# Side-chain changes in a nanobody against a YHYH domain protein

The target was a YHYH domain-containing protein from Bacteroidota, or possibly one domain of it.

Target sequence: MTHKNFIVTLFILTLFACSDDGEQNETTGASNTTTTSSNNSTSNNTSSVGGTDISILAEKFYYNSAVSVVVNDDNLVISAKDLPDHKSAYYNTNNPLYESYNEPNNPSFKLNPNNILEQDIVMTIPRFPKIDNSHESTPMGPMGVAVNSVAIFNQMAAPGDDILEELNTFDQYEGHPAPGGVYHYHIEPVWLTQTLGEDAFIGLLLDGFPVYGPVENSIRLTNEDLDDYHGHVHDTPEFPEGIYHYHITDELPWINGDGFYGTPGNITR

Starting nanobody, numbered sequentially along the chain: QLQLVESGGGLVQAGGSMRLSCAASRNILLYNLGWHRQAPGKQRELVAKIFDDDTDYADSVKGRFTISRDNTKNTVYLQMNSLKVEDTAVYYCAAQPRFRKTEYWGQGTQVTVSS

Predicted complex (target, then binder):
Amino acid sequence: MTHKNFIVTLFILTLFACSDDGEQNETTGASNTTTTSSNNSTSNNTSSVGGTDISILAEKFYYNSAVSVVVNDDNLVISAKDLPDHKSAYYNTNNPLYESYNEPNNPSFKLNPNNILEQDIVMTIPRFPKIDNSHESTPMGPMGVAVNSVAIFNQMAAPGDDILEELNTFDQYEGHPAPGGVYHYHIEPVWLTQTLGEDAFIGLLLDGFPVYGPVENSIRLTNEDLDDYHGHVHDTPEFPEGIYHYHITDELPWINGDGFYGTPGNITR
Amino acid sequence: QLQLVESGGGLVQAGGSMRLSCAASRNILLYNLGWHRQAPGKQRELVAKIFDDDTDYADSVKGRFTISRDNTKNTVYLQMNSLKVEDTAVYYCAAQPRFRKTEYWGQGTQVTVSS
């Protein structure tokens, strides 16, 4: 298996890398780069400056047979098998977690042709997440990982498909597999909110900012309560002094908004 | 949280038609939606329900009533044709989230069919 997938060809258009110093000039290559300048991140940032250590969240990834987290000085490395700890009609029928679909409130359910298969997802996520005013777009495919090892996807279906029609392929815990067996959540992972609580920590996006369920302080949030990136700054049980975090809602785009709030880390799979 | 407001009721002659509307205060995409009715002295009964494109009807209204939804307007409709006196009732819009037990109900609209 050789993956050298190297097709990365996208170039650095932003050679204008900004940043910190006052004077720049860039040269190329050599790094003398300049960094550019001023990245005026104007966030209001005192409360969301970044620098909050999220390593306390590592213990919340509870499904130890399928997910593990290594805490390093500057990042968390999360290795995830993408195997839910709940039952699904997408498991092979002789798997102990197989269960045929049975939800009377969704008579339109239909299985897609994929089954859950173990993955080898590795995400390297900032330990001290910080805002990034470029708000890089979320990718197709995994943009984060839930506490039960399952990949979190944004609201988009594959090109040419309609996510609203794909709702009928979500199992009763709101996940389904993509080709290659990649099980994932586009929308509230109801197993997690039912078993951990609707106000619980649910998972991390690649930028290191946490995702919480749809309730905060006994109030069910809506998109009008959140910013364009589907989050806000507020205290949480894990961060009583406050942290920027995403919330799930029952309105599109459900989990993430118009891009990452912070700088995303890396993923291999 | 979700509020439902029905409209369109009133008095109609037997054999006539009427359309009820139910406006929701928020997005209804992930809800089972339905119409129920309660005639005087009777228990409330399901008339029609819709989830996505799947519809189901009580036997007493099949062929005469049609439920539909417009997700861009967050509205569900009940078209009632060939009305009979026994269709006289208060009609209620109801919504239930796909994976929750909570039901939301409108206040009801009176439909009176006179002979």

All structures and changes in binding described here were predicted by computation, not measured.

## CDR2 and CDR3

The first trial changed the binder's aspartate 54 to glutamate. In CDR2, Asp54 had rested against target Pro107 and Ser108 and hydrogen-bonded to the serine. The likely effect was that binding became neither stronger nor weaker, so the starting design remained the incumbent, the best so far. Glu54 kept only the contact with Pro107, suggesting that those hydrogen bonds contributed little.

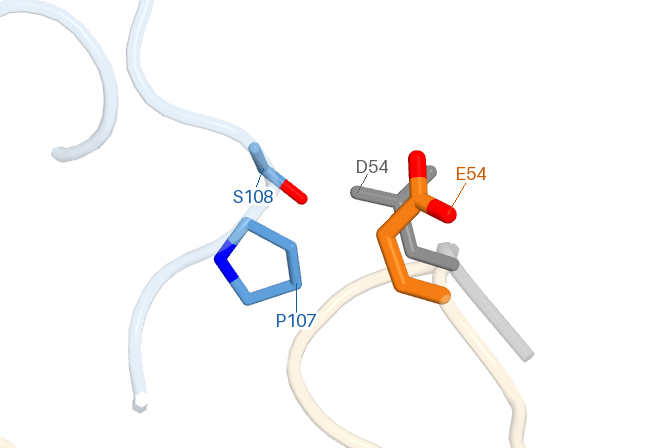
Aspartate 54 to glutamate beside target Pro107 and Ser108, with the old side chain gray, the new one orange and target residues blue. Only one of the repeated predictions is pictured each time, with dashes for its possible hydrogen bonds; only those that persist from model to model count as bonds in the text.

The second trial combined phenylalanine 51 to alanine with aspartate 53 to threonine. Phe51 had lain against target Asn106 and Pro107, while Asp53 had no lasting contact. Predicted binding went up, and both changes were carried forward. Ala51 still touched Pro107, Thr53 found no steady partner, and binder Leu30 gained contact with target Asp250. Removing bulk or a negative charge may have helped against this acidic site, but neither change could be credited alone.

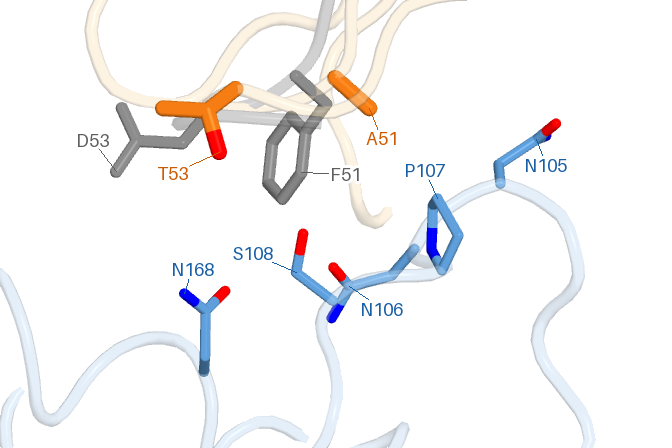
Phenylalanine 51 to alanine and aspartate 53 to threonine, near target Asn106, Pro107 and Ser108.

Next came aspartate 54 to serine with arginine 100 to tyrosine. Asp54 had contacted target Pro107 and Ser108; Arg100, in CDR3, had formed a salt bridge with target Glu188, close to the like charge of target Arg220. The binder bearing both was predicted to underperform the incumbent by a wide margin. It could not be placed reliably on the target. Losing the salt bridge was a plausible cause, though the trial did not separate the changes.

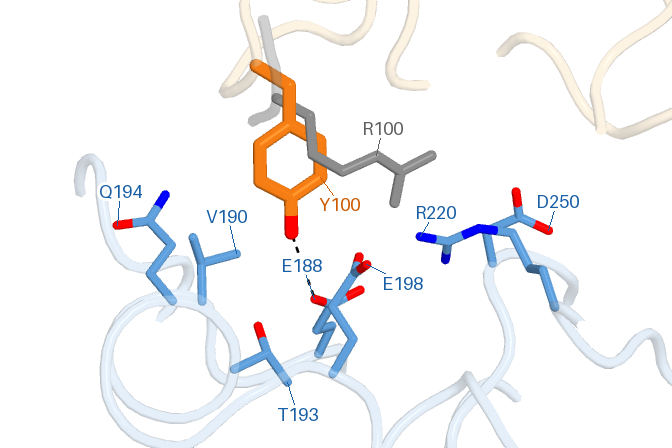
Arginine 100 to tyrosine, near target Glu188, Glu198 and Arg220.

The fourth trial paired asparagine 27 to lysine, in CDR1, with arginine 98 to leucine. Asn27 had only grazed target Glu251, whereas Arg98 had formed a salt bridge with target Glu174 and a hydrogen bond to the backbone of target Leu167. Introduced into the incumbent, the pair produced a large loss in computed binding. No dependable structure emerged, but leucine could have supplied neither of arginine's polar interactions.

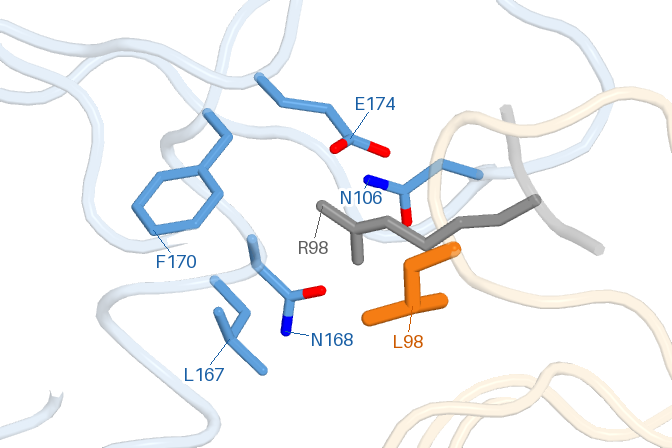
Arginine 98 to leucine, near target Leu167 and Glu174.

Arginine 98 to leucine was then combined with aspartate 52 to threonine. Asp52 had hydrogen-bonded to target Asn168, next to the Leu167 held by Arg98. Probably, these changes left the binder holding the target far less tightly. Its position was again uncertain. Suspicion fell on the change common to both trials, although neither had isolated it.

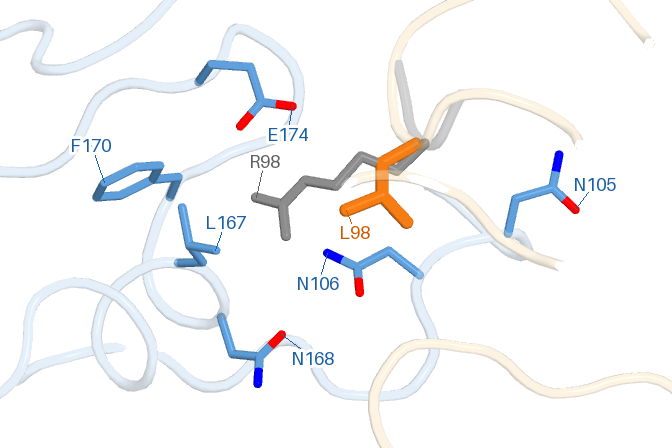
Arginine 98 to leucine, with the variant overlaid on the earlier design's pose, near target Leu167, Asn168 and Glu174.

The sixth trial changed the binder's glutamate 103 to valine, at a CDR3 position with no persistent target contact. The likely effect was binding of about the same strength, and the incumbent stayed. Val103 also lacked a partner, which probably explained why trading a charge for a hydrophobic group mattered so little.

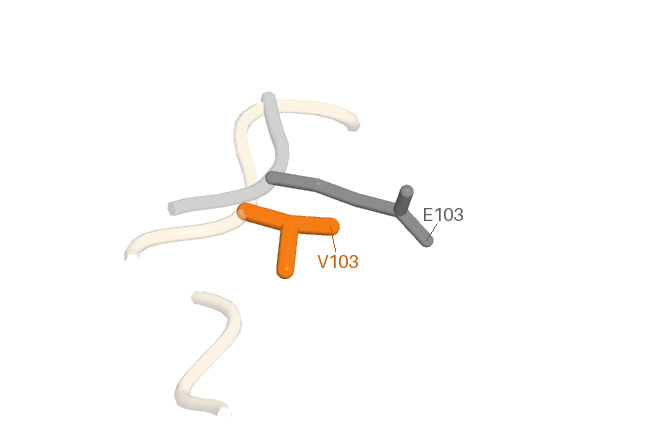
The binder's glutamate 103 to valine, with no target residue close enough to draw.

## CDR1 and the target surface around Leu167

Leucine 30 to tryptophan was tried together with arginine 98 to serine. Leu30 had nestled against target Leu167, Ile187 and Asp250, and Arg98 had linked target Leu167 and Glu174. Modelled binding went down sharply, and no credible binding arrangement was found. Tryptophan might have crowded its neighbours, and serine could not replace the salt bridge; either could have been responsible.

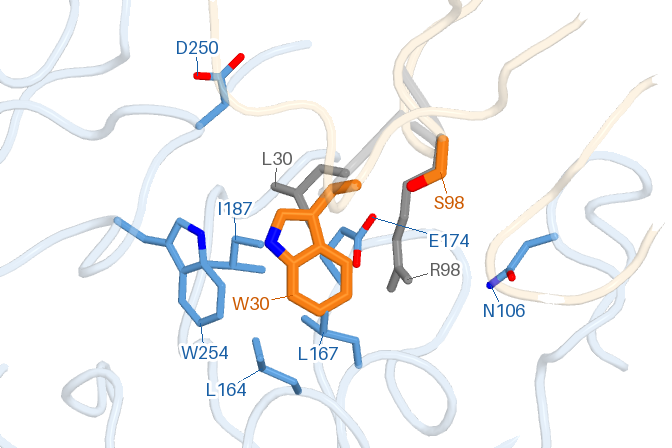
Leucine 30 to tryptophan and arginine 98 to serine, overlaid on the earlier design's pose, near target Leu167, Glu174 and Ile187.

The eighth trial changed arginine 26 to tyrosine. Arg26 had leaned on target Thr222. The binder bearing tyrosine underperformed the incumbent in the prediction. Tyr26 kept that contact and added target Glu251, while binder Leu30 exchanged target Asp250 for Trp254, and binder Asp52 and Arg98 also gained partners. These contacts did not explain the loss, though a positive charge may have been useful near target Asp250 and Glu251.

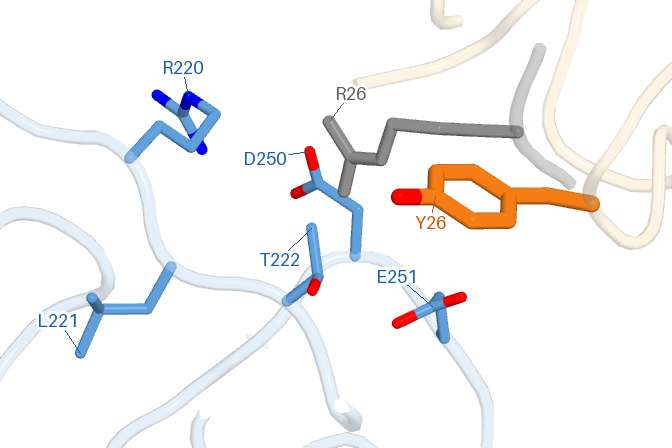
Arginine 26 to tyrosine, near target Thr222, Asp250 and Glu251.

Arginine 98 to asparagine then altered only the residue that had bridged target Glu174 and the Leu167 backbone. Introduced into the incumbent, it produced a large predicted loss in binding, with no trustworthy model of the complex. Asparagine could donate hydrogen bonds but lacked arginine's reach and charge. A need for those properties would also fit the earlier leucine and serine variants.

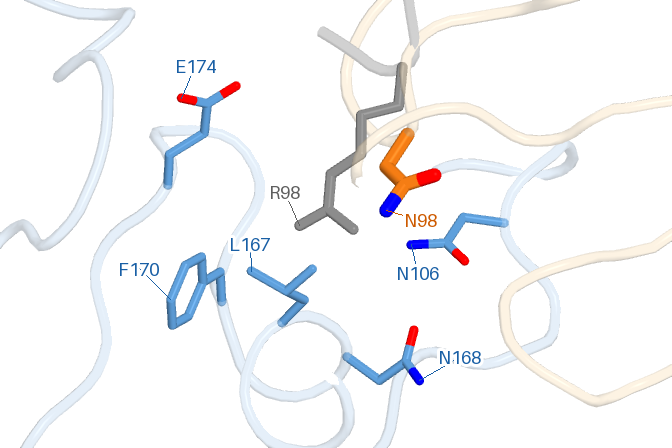
Arginine 98 to asparagine, near target Leu167, Phe170 and Glu174.

The tenth trial changed leucine 29 to phenylalanine. Leu29 had made a hydrophobic contact with target Leu167. Probably, the change left the binder attached less tightly. The new contacts could not be established, but a larger, rigid ring may have fitted poorly where a branched side chain had sat.

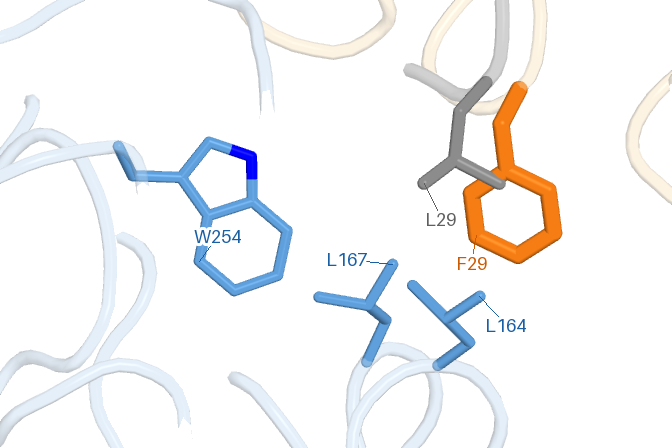
Leucine 29 to phenylalanine, near target Leu164, Leu167 and Trp254.

Leucine 30 to glycine followed, at the position that had touched target Leu167, Ile187 and Asp250. The likely effect was that binding got much weaker. The binder's placement was unresolved. Without a side chain, glycine presumably left the hydrophobic patch uncovered, and it may also have loosened CDR1.

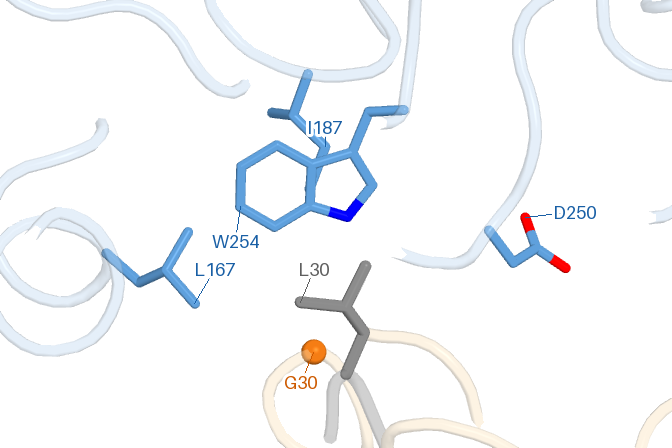
Leucine 30 to glycine, near target Leu167, Ile187 and Asp250.

## Charged and hydrophobic patches across the site

The twelfth trial changed arginine 100 to lysine. Arg100 had paired with target Glu188 while lying near target Arg220. Predicted binding went up, and Lys100 joined Ala51 and Thr53 in the incumbent. Lysine formed salt bridges with both target Glu188 and Glu198, although Arg220 remained close. Its compact charged tip may have fitted the two carboxylates better than arginine's broad guanidinium group.

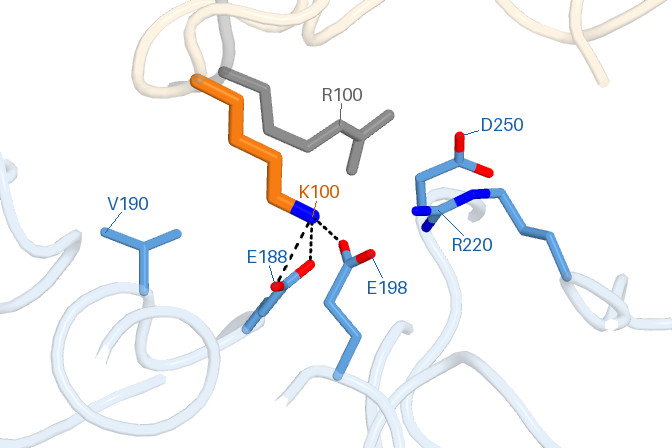
Arginine 100 to lysine, near target Glu188, Glu198 and Arg220.

Aspartate 52 to leucine replaced the binder's hydrogen-bond partner for target Asn168. The binder bearing it was predicted to perform like the incumbent, and the change was not kept. Leu52 settled against target Leu167 instead, so hydrophobic contact may have compensated for the missing hydrogen bond.

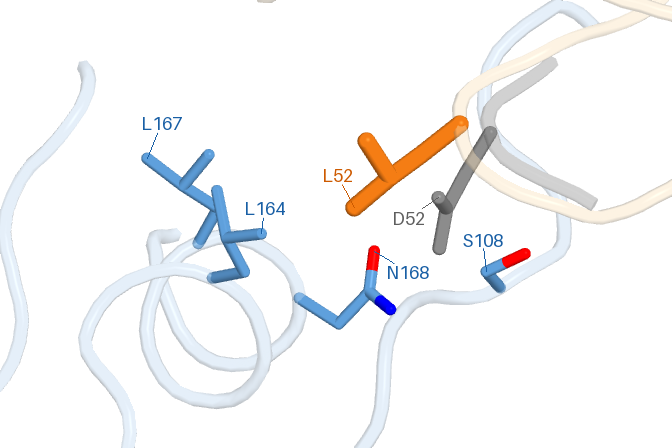
Aspartate 52 to leucine, near target Leu167 and Asn168.

The fourteenth trial changed leucine 30 to threonine, again opposite target Leu167, Ile187 and Asp250. Introduced into the incumbent, it produced a loss in computed binding. Thr30 touched target Trp254 but none of leucine's partners. Together with the larger loss for glycine, this suggested that the position needed enough nonpolar length to reach Leu167 and Ile187.

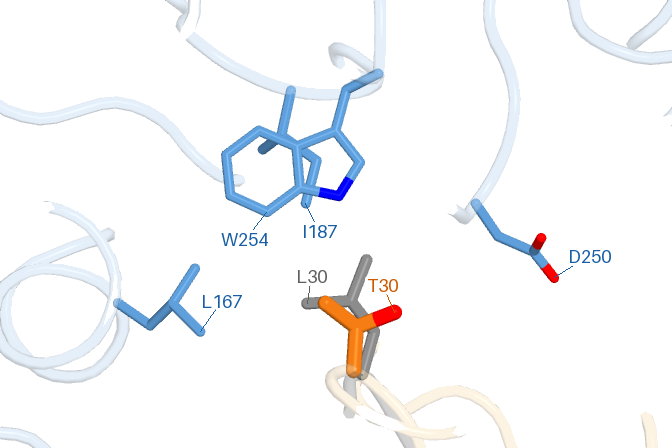
Leucine 30 to threonine, near target Leu167, Ile187 and Trp254.

Next was phenylalanine 99 to lysine. The ring had lain among target Glu103, Asn106, Asp171, Gln172 and Glu174, and the residue's backbone had hydrogen-bonded to target Gln194. Probably, the change left the binder holding the target more tightly, and it was carried forward. Lys99 formed a salt bridge with target Glu103 and hydrogen bonds to target Tyr101 and the backbones of Phe170 and Asp171, while still lying along Gln172 and Glu174. This polar, acidic pocket apparently suited a flexible cation better than an aromatic ring.

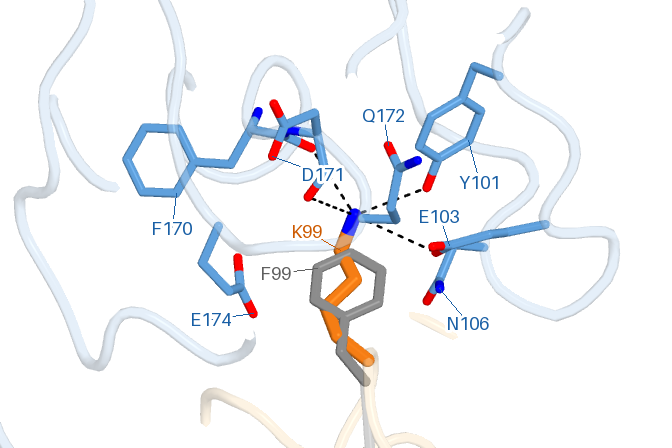
Phenylalanine 99 to lysine, near target Tyr101, Glu103, Asp171 and Glu174.

Aspartate 54 to serine was then tried alone. Asp54 had still touched target Pro107 and hydrogen-bonded to target Ser108. The likely effect was that binding grew neither stronger nor weaker, so aspartate stayed. Ser54 merely brushed those residues, again suggesting that these contacts were dispensable. That pointed to Tyr100 as the cause of the third trial's loss, although the incumbent had since changed.

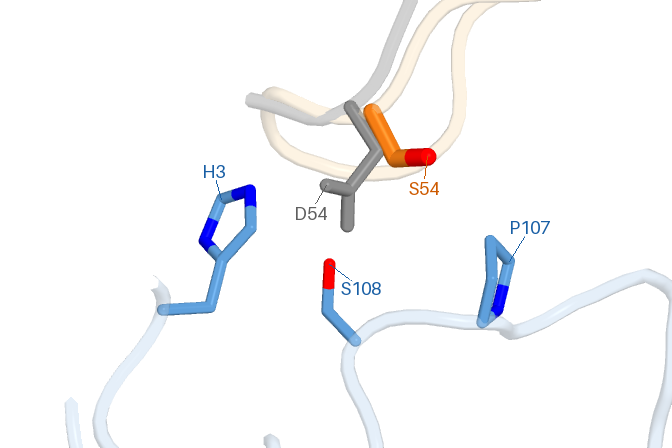
Aspartate 54 to serine, near target Pro107 and Ser108.

The seventeenth trial changed lysine 100 to asparagine. Lys100 had bridged target Glu188 and Glu198. Predicted binding went down steeply, and lysine was retained. Both salt bridges vanished, leaving Asn100 with a backbone hydrogen bond to target Asn105, and binder Leu30, Tyr31 and Asn32 also lost contacts. As with tyrosine, the missing positive charge seemed to outweigh any relief from repulsion by target Arg220.

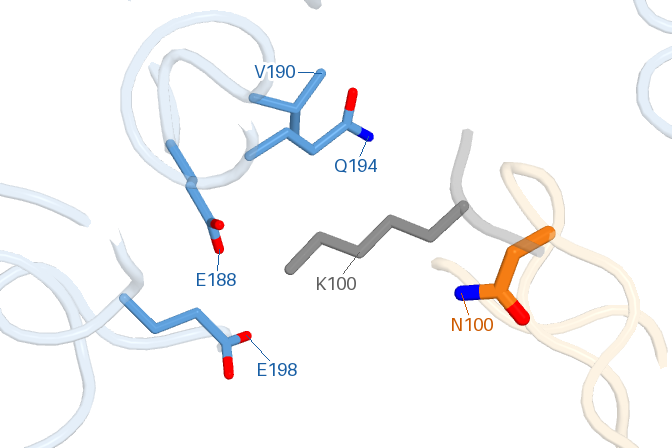
Lysine 100 to asparagine, near target Glu188 and Glu198.

## The whole interface

The best design carried phenylalanine 51 to alanine, aspartate 53 to threonine, phenylalanine 99 to lysine and arginine 100 to lysine. It was predicted to bind far better than the starting nanobody, with moderate confidence in the modelled interface.

Final sequence: QLQLVESGGGLVQAGGSMRLSCAASRNILLYNLGWHRQAPGKQRELVAKIADTDTDYADSVKGRFTISRDNTKNTVYLQMNSLKVEDTAVYYCAAQPRKKKTEYWGQGTQVTVSS

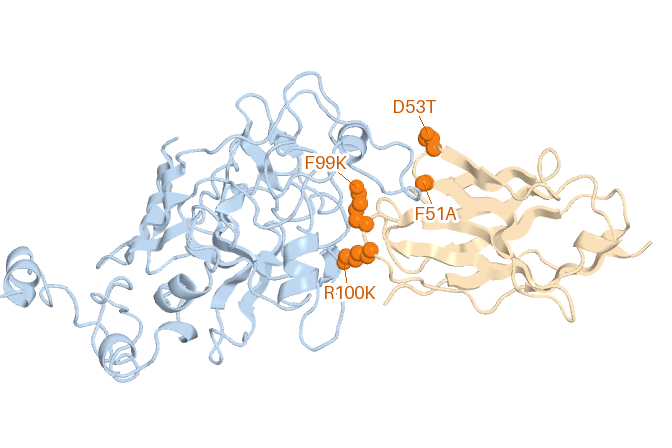
The final complex, with the target pale blue, the binder pale orange and side chains that differ from the start as orange spheres.

The predictions favored a run of long, positive side chains in the binder's CDR3: Arg98 for target Glu174 and the Leu167 backbone, Lys99 for the pocket around target Glu103, and Lys100 for target Glu188 and Glu198. In CDR1 they favored leucines at 29 and 30, together covering target Leu167 and Ile187, and arginine over tyrosine at 26. CDR2 was more forgiving: Ala51 and Thr53 helped as a pair, while positions 52 and 54 tolerated the single changes tried. The changes to avoid, on these predictions, were neutral residues at 98 or 100, a small side chain or none at 30, and aromatic rings at 26, 29 or 99.